Designing a minibinder against a dodecin domain-containing protein

The target is a dodecin domain-containing protein from an unclassified Clostridium, and the binder is a minibinder of 92 residues.

Target sequence: MTVEKHIRVRGSSNISWKDAIVQTISEASKTINYISEVKVIDQTANIQDGKITEYFAEIELTFYIDHSNM

Starting binder sequence: SLSDEDALSKDELKALAEKRLEEHGSREESAKIADEIAEGYAEPDKKKRRARLKRLRDSIKGKKFKRPFITIILAFILIASGDLGVMDFRDQ

Predicted starting complex, target first:
């Protein structure tokens, strides 16, 4: 039996929103083996002295749980 | 998505992809795949860009890459395509 789950996670980067998204997916994948979909929800930033100092991305991950231990 | 002026250049995206892929795979494989991602990213025609990146995605099916390596490739394909939305991360 396969169960679909959705989680929202937020990550950051000093480089770009693109890097924040990739790092967030990569970190989540360390504990989630069957990510089926990724949706980008939001992109925000910290600004100091008119410059972006940190990029934040919020994403929604969809994944399936394999019931191999059922 | 944000405008292209906040986007990485082709070379910057290649370097970023290589860095993240090397965390989970060989330097040689990471450089090769990063180059393919960057070439797709640099394609100015959105339809051709999507087709090129889809061929890359299809080419990694069935290969013996560890799951985090595949996941990062798919993440970069999502980003390189220029579409905010839903991407199927199902691997082989």
């Amino acid at each position: 039996m396969t169960v679909e789950k959705h989680i929202r996670v937020r990550g950051s980067s000093n480089i770009s929103w693109k890097d924040a998204i990739v790092q967030t997916i990569s970190e989540a994948s360390k504990t989630i083996n069957y990510i089926s979909e990724v949706k980008v929800i939001d992109q925000t930033a910290n600004i100091q002295d008119g410059k972006i100092t940190e990029y934040f991305a919020e994403i929604e991950l969809t994944f399936y749980i394999d019931h191999s231990n059922m | 998505s944000l405008s292209d002026e906040d986007a990485l250049s082709k070379d910057e995206l290649k370097a970023l992809a290589e860095k993240r892929l090397e965390e989970h795979g060989s330097r040689e494989e990471s450089a090769k795949i990063a180059d393919e991602i960057a070439e797709g990213y640099a394609e100015p025609d959105k339809k051709k860009r999507r087709a090129r990146l889809k061929r890359l995605r299809d080419s990694i099916k069935g290969k013996k890459f560890k799951r985090p390596f595949i996941t990062i490739i798919l993440a970069f394909i999502l980003i390189a395509s220029g579409d905010l939305g839903v991407m199927d991360f199902r691997d082989q």

Every structure and every binding outcome in these notes comes from a structure prediction model; none of it has been measured in an assay.

Step 1 makes two changes to the starting binder, Y41L and R90I. Where Y41L and R90I are made, this binder's predicted affinity slips. In the starting design, the binder's Tyr41, in helix 2, only grazes the target's Lys18, and the binder's Arg90, in the loop at the C-terminal end, only grazes the target's Ile35 and Ser36. The model finds no reliable placement for the changed binder, so its contacts cannot be compared with the old ones. Both changes replace a side chain that can hydrogen bond with a purely nonpolar one, which may suit these exposed edges poorly, but the two cannot be separated here. The starting design remains the current lead.

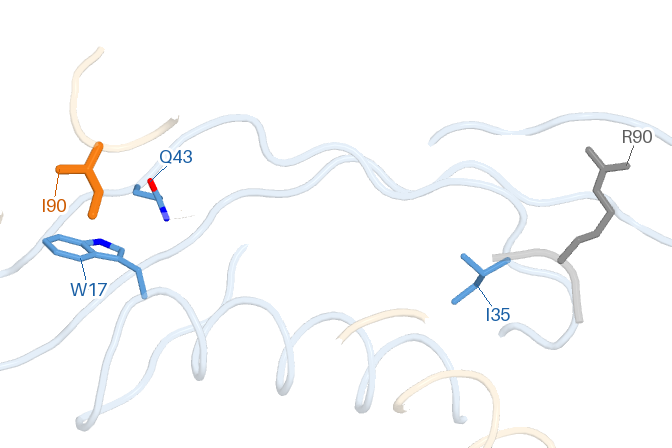
Close-up of R90I, with the variant laid onto the earlier design's pose: the old side chain is gray, the new one orange, and the target's Trp17, Ile35 and Gln43 are blue. Each close-up shows one of several predicted models, with close polar atoms joined by dashes; only those that persist from model to model count as bonds in the text.

Step 2 returns to the starting design and makes P68S and F76L, both in helix 4. Curator note — with P68S and F76L in place, the binder plausibly binds the target better, and the predicted gain is large. The binder's Pro68 has no steady contact with the target, while Ser68 lightly touches the target's Ser29. At position 76, Phe and Leu both pack against the target's Val22. Other binder residues shift more: Arg20 now packs on Val22, Glu23 hydrogen bonds to Ser26, and His24 hydrogen bonds to the backbone of Ser26. In exchange, Arg67 loses its contacts with Asn33, and Ala75 loses Val22. One possible reason is that Leu is smaller than Phe yet still nonpolar, so it can keep Val22 covered while leaving more room nearby. The two changes arrive together, so neither earns the credit alone. This design becomes the current lead.

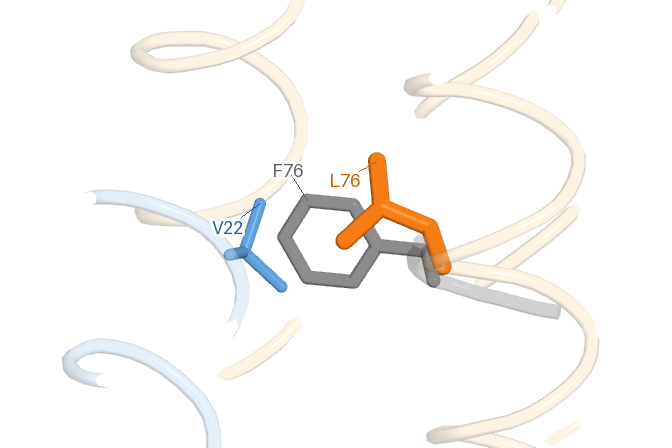
Close-up of F76L beside the target's Val22.

Step 3 adds E39A, I72V and F89L to the current lead. Following E39A, I72V and F89L, this binder is predicted to bind the target about as strongly as before. The binder's residue 39, in helix 2, has no steady contact with the target either way. In helix 4, Ile72 packs on the target's Ile25 and Ser26; Val72 keeps only Ser26, though the binder's Ala75 picks up Ile25. In the C-terminal loop, Phe89 packs on Ile35, Ser36 and Val38 and pairs backbone to backbone with Ser36. Leu89 keeps that pairing and the contact with Val38. The replacements at 72 and 89 are smaller but still nonpolar, which probably explains why so little is lost. The current lead stays as it was.

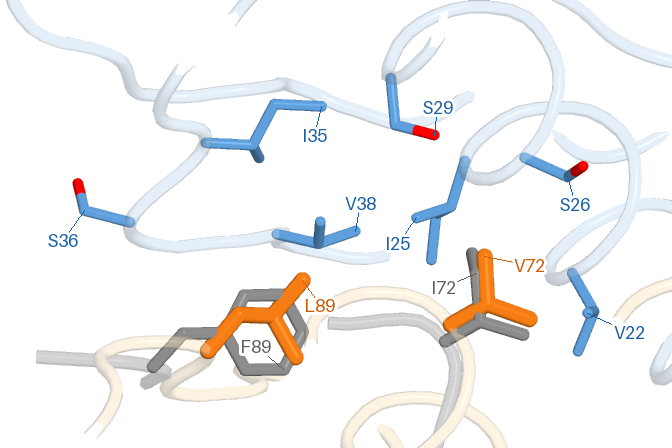
Close-up of F89L and I72V, with the target's Val22, Ile25, Ser26, Ser29, Ile35, Ser36 and Val38.

Step 4 tries L8I, L16I and G85L on the current lead. Judged against the running best, L8I, L16I and G85L together are predicted to confer much diminished binding to the target. The binder's Leu8, in the N-terminal loop, packs on the target's Ser16 and Lys18; Ile8 keeps only Lys18. In helix 1, Ile16 still packs on Asp19 and adds Ile15. In the loop before the binder's strand, Gly85 forms a backbone-to-backbone hydrogen bond with Val40, and Leu85 has only a glancing contact there. The whole pose also shifts, and the binder's Leu2 comes away from Trp17. A likely contributor is size: Leu brings bulk to a spot where Gly has no side chain at all. The current lead is unchanged.

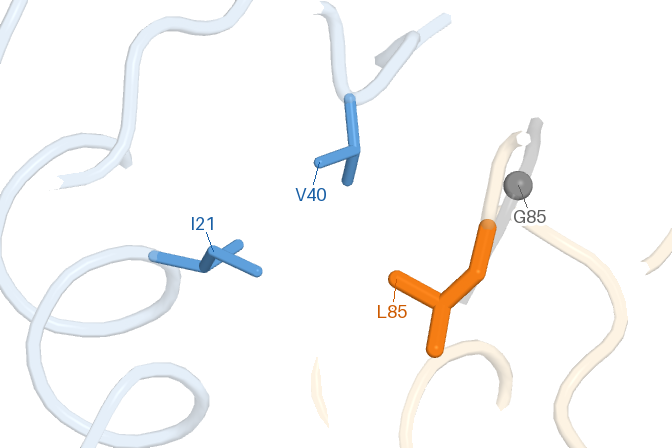
Close-up of G85L, with the target's Ile21 and Val40.

Step 5 makes D6E and M87L in the current lead. Where D6E and M87L are made, this binder's predicted affinity slips a long way. The binder's Asp6, in the N-terminal loop, is one of its busiest residues. It packs on the target's Ser16 and Trp17, hydrogen bonds to the backbone of Trp17 and Lys18, and forms a salt bridge with Lys18, while its own backbone also hydrogen bonds to Lys18. Glu6 merely brushes Lys18. On the binder's strand, Met87 packs on Val38 and pairs with it backbone to backbone; Leu87 only skims Ile21 and Val38. Glu carries the same negative charge as Asp but is longer, so charge alone is probably not enough at position 6. The current lead stands.

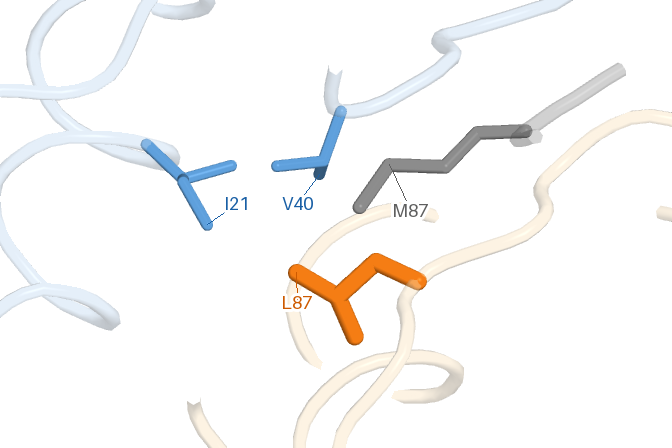
Close-up of M87L, with the old binder laid onto the new pose and the target's Ile21 and Val40 drawn.

Step 6 puts E5R, L16W and R67K into the current lead. Curator note — with E5R, L16W and R67K in place, the binder plausibly binds the target worse. Locally, position 16 looks richer: Leu16 packs only on the target's Asp19, whereas Trp16 packs on Lys18, Asp19 and Val22 and hydrogen bonds to Asp19. Lys67, in helix 4, packs on Tyr34 just as Arg67 does, and residue 5, in the N-terminal loop, makes only slight contacts before and after. The losses fall on neighbors: the binder's Leu8 leaves Ser16 and Lys18, and His24 loses its hydrogen bond to the backbone of Ser26. The bulk of Trp may be pushing those neighbors aside. More contacts at one position need not mean a better interface. The current lead is kept.

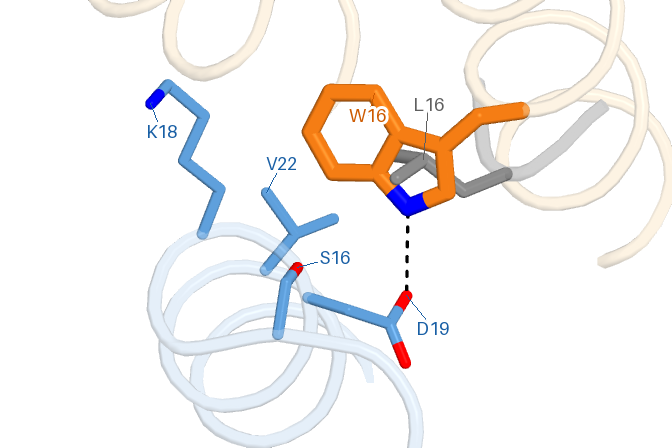
Close-up of L16W, with the target's Ser16, Lys18, Asp19 and Val22.

Step 7 makes R67E and F89Y in the current lead. Following R67E and F89Y, this binder is predicted to bind the target far more weakly. The binder's Glu67 still packs on the target's Tyr34, adds Asn33, and hydrogen bonds to the backbone of Tyr34. Position 89 goes the other way: Phe89 holds Ile35, Ser36 and Val38, while Tyr89 has no steady contact at all. The backbone pairings of the binder's Gly85 with Val40 and Met87 with Val38 disappear too, and new contacts from Thr71 to Ile35 and Leu84 to Val40 do not make up for them. Tyr is more polar than Phe, which may make it less at home beside Ile35 and Val38. The current lead does not change.

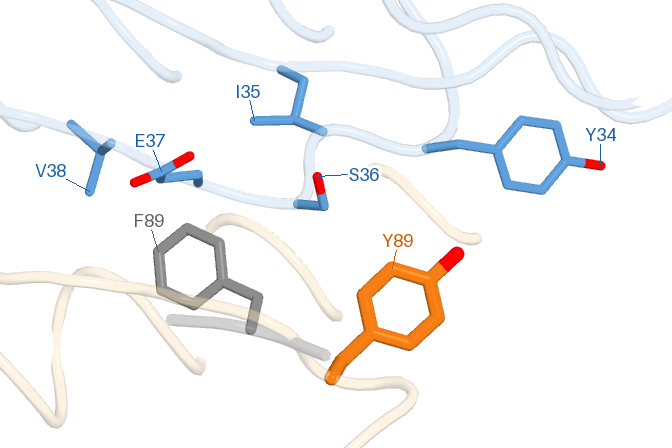
Close-up of F89Y, with the target's Tyr34, Ile35, Ser36, Glu37 and Val38.

Step 8 tries L2Q, D6E and F89M on the current lead. Judged against the running best, L2Q, D6E and F89M are predicted to confer far weaker binding to the target. The binder's Leu2, near the N-terminus, packs on the target's Trp17 and Gln43, and Gln2 holds neither. At position 6 the outcome for the contacts matches step 5: Asp6's whole network shrinks to a light touch on Lys18. Met89 fares better, keeping Ile35, Ser36 and the backbone pairing with Ser36 while losing Val38. Gln is polar where Leu is nonpolar, a plausible reason for it to leave the broad aromatic face of Trp17. The current lead carries on.

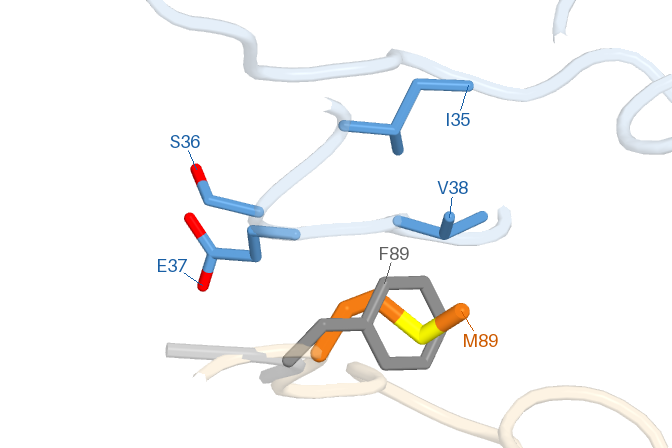
Close-up of F89M, with the target's Ile35, Ser36, Glu37 and Val38.

Step 9 makes E5V and H24T in the current lead. Where E5V and H24T are made, this binder's predicted affinity slips. The binder's Val5 packs on the target's Trp17, which Glu5 only grazed. In helix 1, His24 hydrogen bonds to both the side chain and the backbone of Ser26 and packs on Ser26, Ser29 and Lys30; Thr24 has no steady contact. The pose moves as well. The binder's Glu23 loses its hydrogen bond to Ser26, Ile72 loses Ile25, and Gly85 loses its pairing with Val40, while Arg67, Thr71 and Ala75 gain contacts with Asn33, Ser29 and Val22. Thr is much smaller than His, so it may simply not reach. The current lead remains.

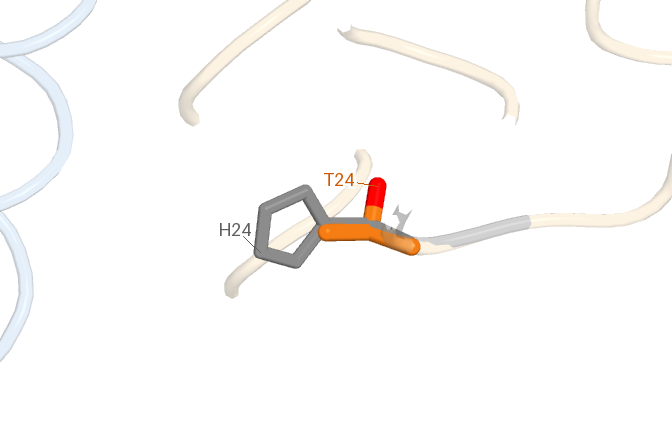
Close-up of H24T, with the old binder laid onto the new pose and no target residue close enough to be drawn.

Step 10 brings L16M, V86Q and F89L to the current lead. Curator note — with L16M, V86Q and F89L in place, the binder plausibly binds the target better. In helix 1, Met16 keeps the target's Asp19 and adds Lys18. On the binder's strand, Val86 packs on Glu37, and Gln86 does the same while also hydrogen bonding to it. Leu89 keeps the backbone pairing with Ser36 but gives up the side-chain packing of Phe89, and the binder's Ile79 loses Ile21. The polar end of Gln offers Glu37 a hydrogen bond that Val cannot, which may help. F89L also appeared in step 3, in a group that left the prediction about level, but no test here isolates any of the three changes. This design, which also carries P68S and F76L, becomes the current lead.

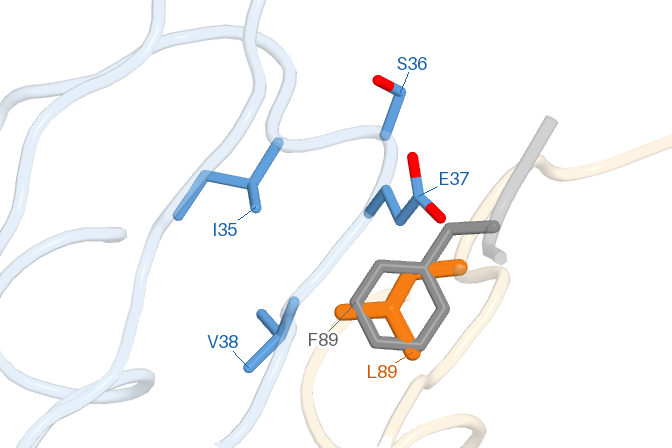
Close-up of F89L, with the target's Ile35, Ser36, Glu37 and Val38.

Step 11 makes D6W, E23L and R90Q in the new current lead. Following D6W, E23L and R90Q, this binder is predicted to bind the target far more weakly. The binder's Trp6 packs on the target's Trp17 and Ile52, but the contacts with Ser16 and Lys18 and all of Asp6's hydrogen bonds are gone. In helix 1, Glu23 hydrogen bonds to Ser26, whereas Leu23 barely meets it, and the neighboring His24 loses Ser29. Gln90 packs on Ser36 just as Arg90 does. Trp has no negative charge to offer Lys18, so its extra aromatic surface probably does not replace what Asp6 supplies. The current lead holds.

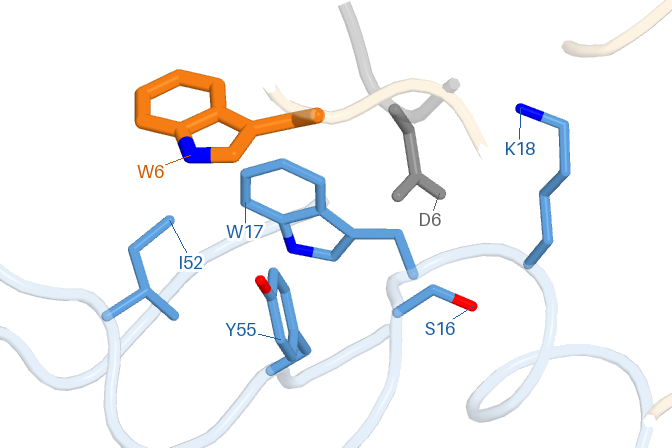
Close-up of D6W, with the target's Ser16, Trp17, Lys18, Ile52 and Tyr55.

Step 12 tries R67I, D88N and R90E on the current lead. Judged against the running best, R67I, D88N and R90E are predicted to confer greatly diminished binding to the target. Before the changes, the binder's Arg67 packs on the target's Tyr34, Arg90 packs on Ser36, and Asp88, on the strand, makes slight contact with Ser36. Afterward the model cannot place the binder dependably, so there are no new contacts to read. Two positive charges disappear at once, which may matter, but the test cannot say which change does the harm. The current lead is retained.

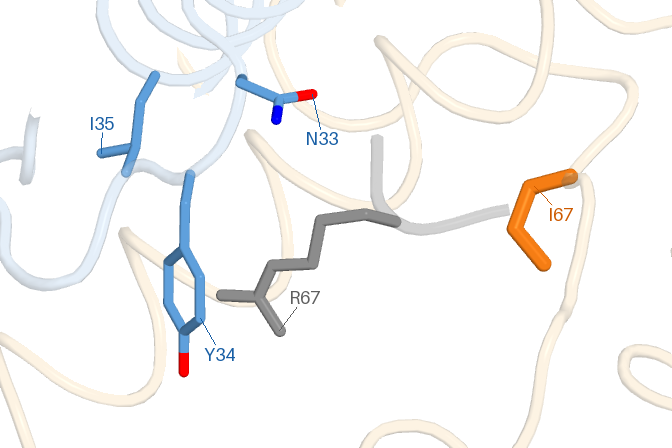
Close-up of R67I, with the variant laid onto the earlier design's pose and the target's Asn33, Tyr34 and Ile35 drawn.

Step 13 makes L84Y and M87V in the current lead. Where L84Y and M87V are made, this binder's predicted affinity slips steeply. The binder's Leu84, in the loop before the strand, has no steady contact, and Tyr84 only skims the target's Lys18 and Gln43. Val87 keeps the backbone pairing with Val38 but loses the side-chain packing that Met87 provides. The binder's Gln86 also stops packing on Glu37, while Ile79 gains Ile21. Val is smaller than Met and may cover less of Val38. Even so, these modest contact losses do not fully explain so large a predicted drop. The current lead stays.

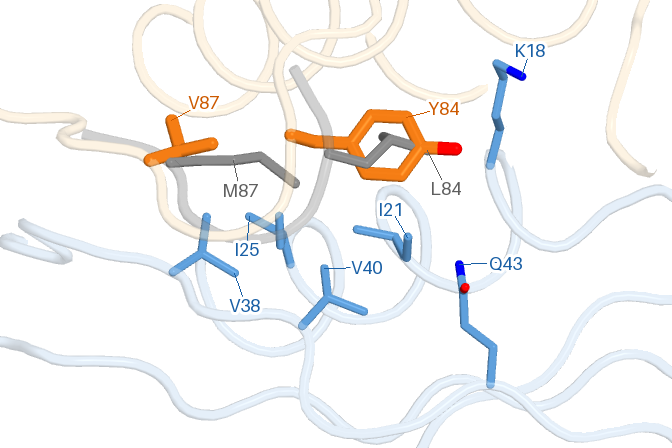
Close-up of M87V and L84Y, with the target's Lys18, Ile21, Ile25, Val38, Val40 and Gln43.

Step 14 puts D6G and R67L into the current lead. Curator note — with D6G and R67L in place, the binder plausibly binds the target much worse. Again the model offers no trustworthy pose, so only the old contacts can be discussed. The binder's Asp6 holds the target's Ser16, Trp17 and Lys18, and Arg67 packs on Tyr34. Gly has no side chain, so everything Asp6 does through its own must go, a likely part of the loss. The share belonging to R67L is unknown. The current lead is untouched.

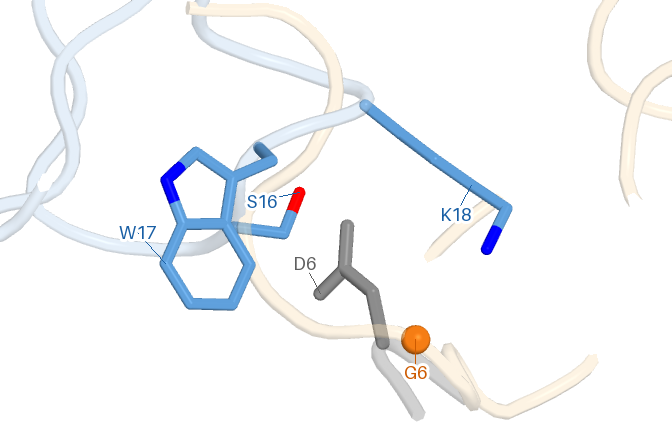
Close-up of D6G, with the variant laid onto the earlier design's pose and the target's Ser16, Trp17 and Lys18 drawn.

Step 15 makes K19R and Q86V in the current lead. Following K19R and Q86V, this binder is predicted to bind the target about as strongly as before. The binder's Arg19, in helix 1, makes only light contact with the target's Ile15 and Asp19, where Lys19 has none that lasts. Val86 gives up the hydrogen bond to Glu37 but still packs on it and adds Lys39, and the binder's Ile79 regains Ile21. Packing may therefore stand in for the polar contact at position 86, which tempers any credit given to Gln86 in step 10. The current lead is kept.

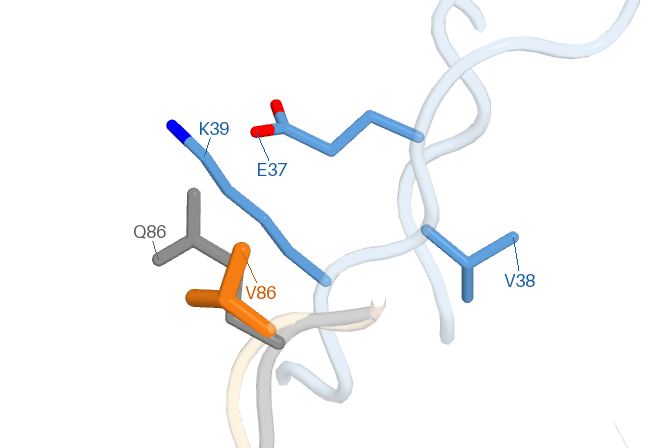
Close-up of Q86V, with the target's Glu37, Val38 and Lys39.

Step 16 tries S3E and A15S on the current lead. Judged against the running best, S3E and A15S are predicted to confer essentially no change in binding to the target. The binder's residue 3, in the N-terminal loop, and residue 15, in helix 1, have no steady contact with the target before or after. With nothing at the interface altered, a level result is unsurprising. The current lead continues.

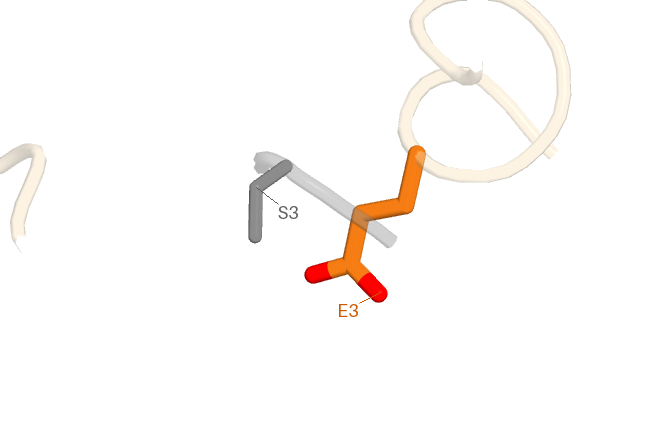
Close-up of S3E, with the old binder laid onto the new pose and no target residue close enough to be drawn.

Step 17 makes L8F, E23D and T71S in the current lead. Where L8F, E23D and T71S are made, this binder's predicted affinity slips severely. The binder's Leu8 packs on the target's Ser16 and Lys18, Glu23 hydrogen bonds to Ser26, and Thr71, in helix 4, lightly touches Ile25, Ser29 and Ile35. The changed binder has no dependable pose, so the fate of these contacts is unknown. Each change is conservative in character but alters size, which may be enough to upset a close fit. The current lead does not move.

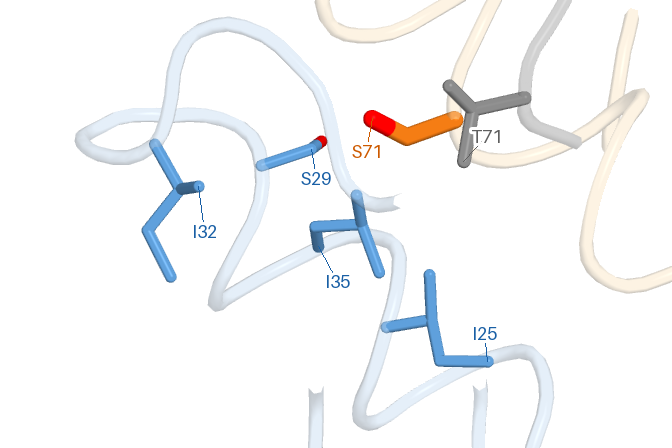
Close-up of T71S, with the target's Ile25, Ser29, Ile32 and Ile35.

Step 18 makes S3E and K10R in the current lead. Curator note — with S3E and K10R in place, the binder plausibly binds the target about the same. S3E returns from step 16 with a different partner, and again residue 3 makes no steady contact. Residue 10, in helix 1, makes none either, and Arg keeps the positive charge of Lys. The current lead remains in place.

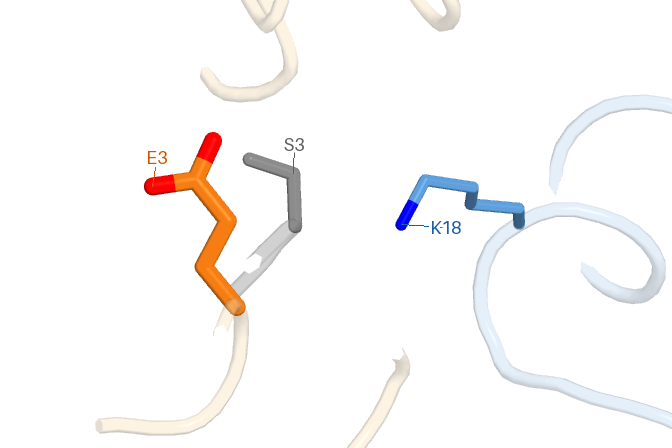
Close-up of S3E, with the target's Lys18.

Step 19 puts R67E, S68K and L76I, all in helix 4, into the current lead. Following R67E, S68K and L76I, this binder is predicted to bind the target far more weakly. On paper the helix gains. The binder's Glu67 packs on the target's Asn33 and Tyr34 and hydrogen bonds to the backbone of Tyr34. Lys68 hydrogen bonds to Asn33 and to the backbone of Ser29, and Ile76 still packs on Val22. Elsewhere, Ile79 gains Ile21 and Arg90 gains a backbone pairing with Ser36, but His24 loses Ser29 and its hydrogen bond to the backbone of Ser26. The contacts do not explain the size of the drop. The current lead is unchanged.

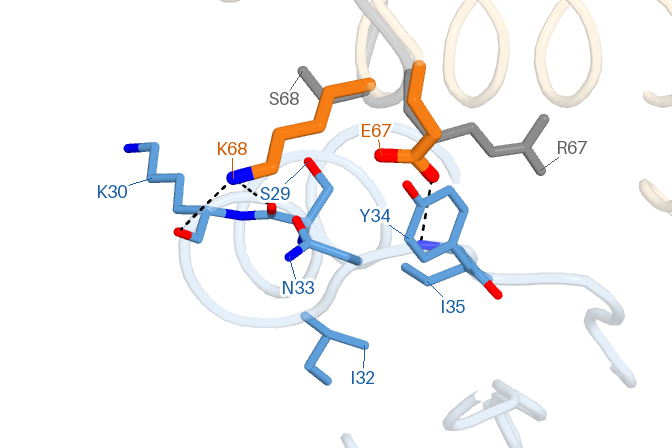
Close-up of S68K and R67E, with the target's Ser29, Lys30, Ile32, Asn33, Tyr34 and Ile35.

The best design overall is therefore the one from step 10. It carries P68S, F76L, L16M, V86Q and F89L, and it is predicted to bind far better than the starting design.

Final binder sequence: SLSDEDALSKDELKAMAEKRLEEHGSREESAKIADEIAEGYAEPDKKKRRARLKRLRDSIKGKKFKRSFITIILALILIASGDLGQMDLRDQ

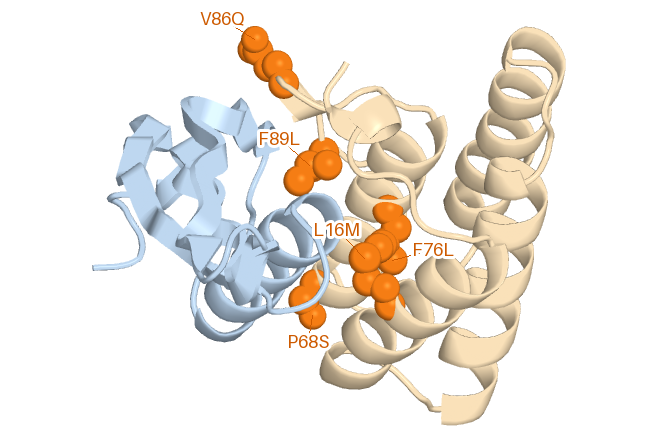
The whole final complex, with the target in pale blue, the binder in pale orange, and the side chains that differ from the start as orange spheres.

What does this target want from a binder? The predictions favor a short acidic residue, Asp6, against Ser16, Trp17 and Lys18 of the target: Glu, Trp and Gly there all appear in steps that fall far, though always with other changes. Beside it, they favor nonpolar Leu at binder positions 2 and 8. On helix 1, they favor Glu23 and His24 for hydrogen bonding to Ser26, and a flexible nonpolar side chain, Leu or Met, at 16. Arg20, never varied, makes a salt bridge with Asp19.

On helix 4, Leu76 suits Val22, and Ile or Val serves at 72. Ser68 belongs to the step with the large gain, while Lys68 appears in one that falls. Arg67 is best left alone, since every replacement tried there comes in a losing group, even when its contacts look good. Along the binder's strand and its flanking loops, keep Gly85 and Met87, whose backbones pair with Val40 and Val38. Position 86 accepts Gln or Val, and 89 accepts Phe or Leu, but Tyr and Met at 89 appear only in losing groups.

Avoid bulk at 85, and do not trade Asp6 for extra aromatic surface. Changes at binder positions 3, 10, 15, 19 and 39, away from steady contact, are predicted to cost little. Because the changes were always made in groups, each of these preferences is a lead to test singly, not a settled rule.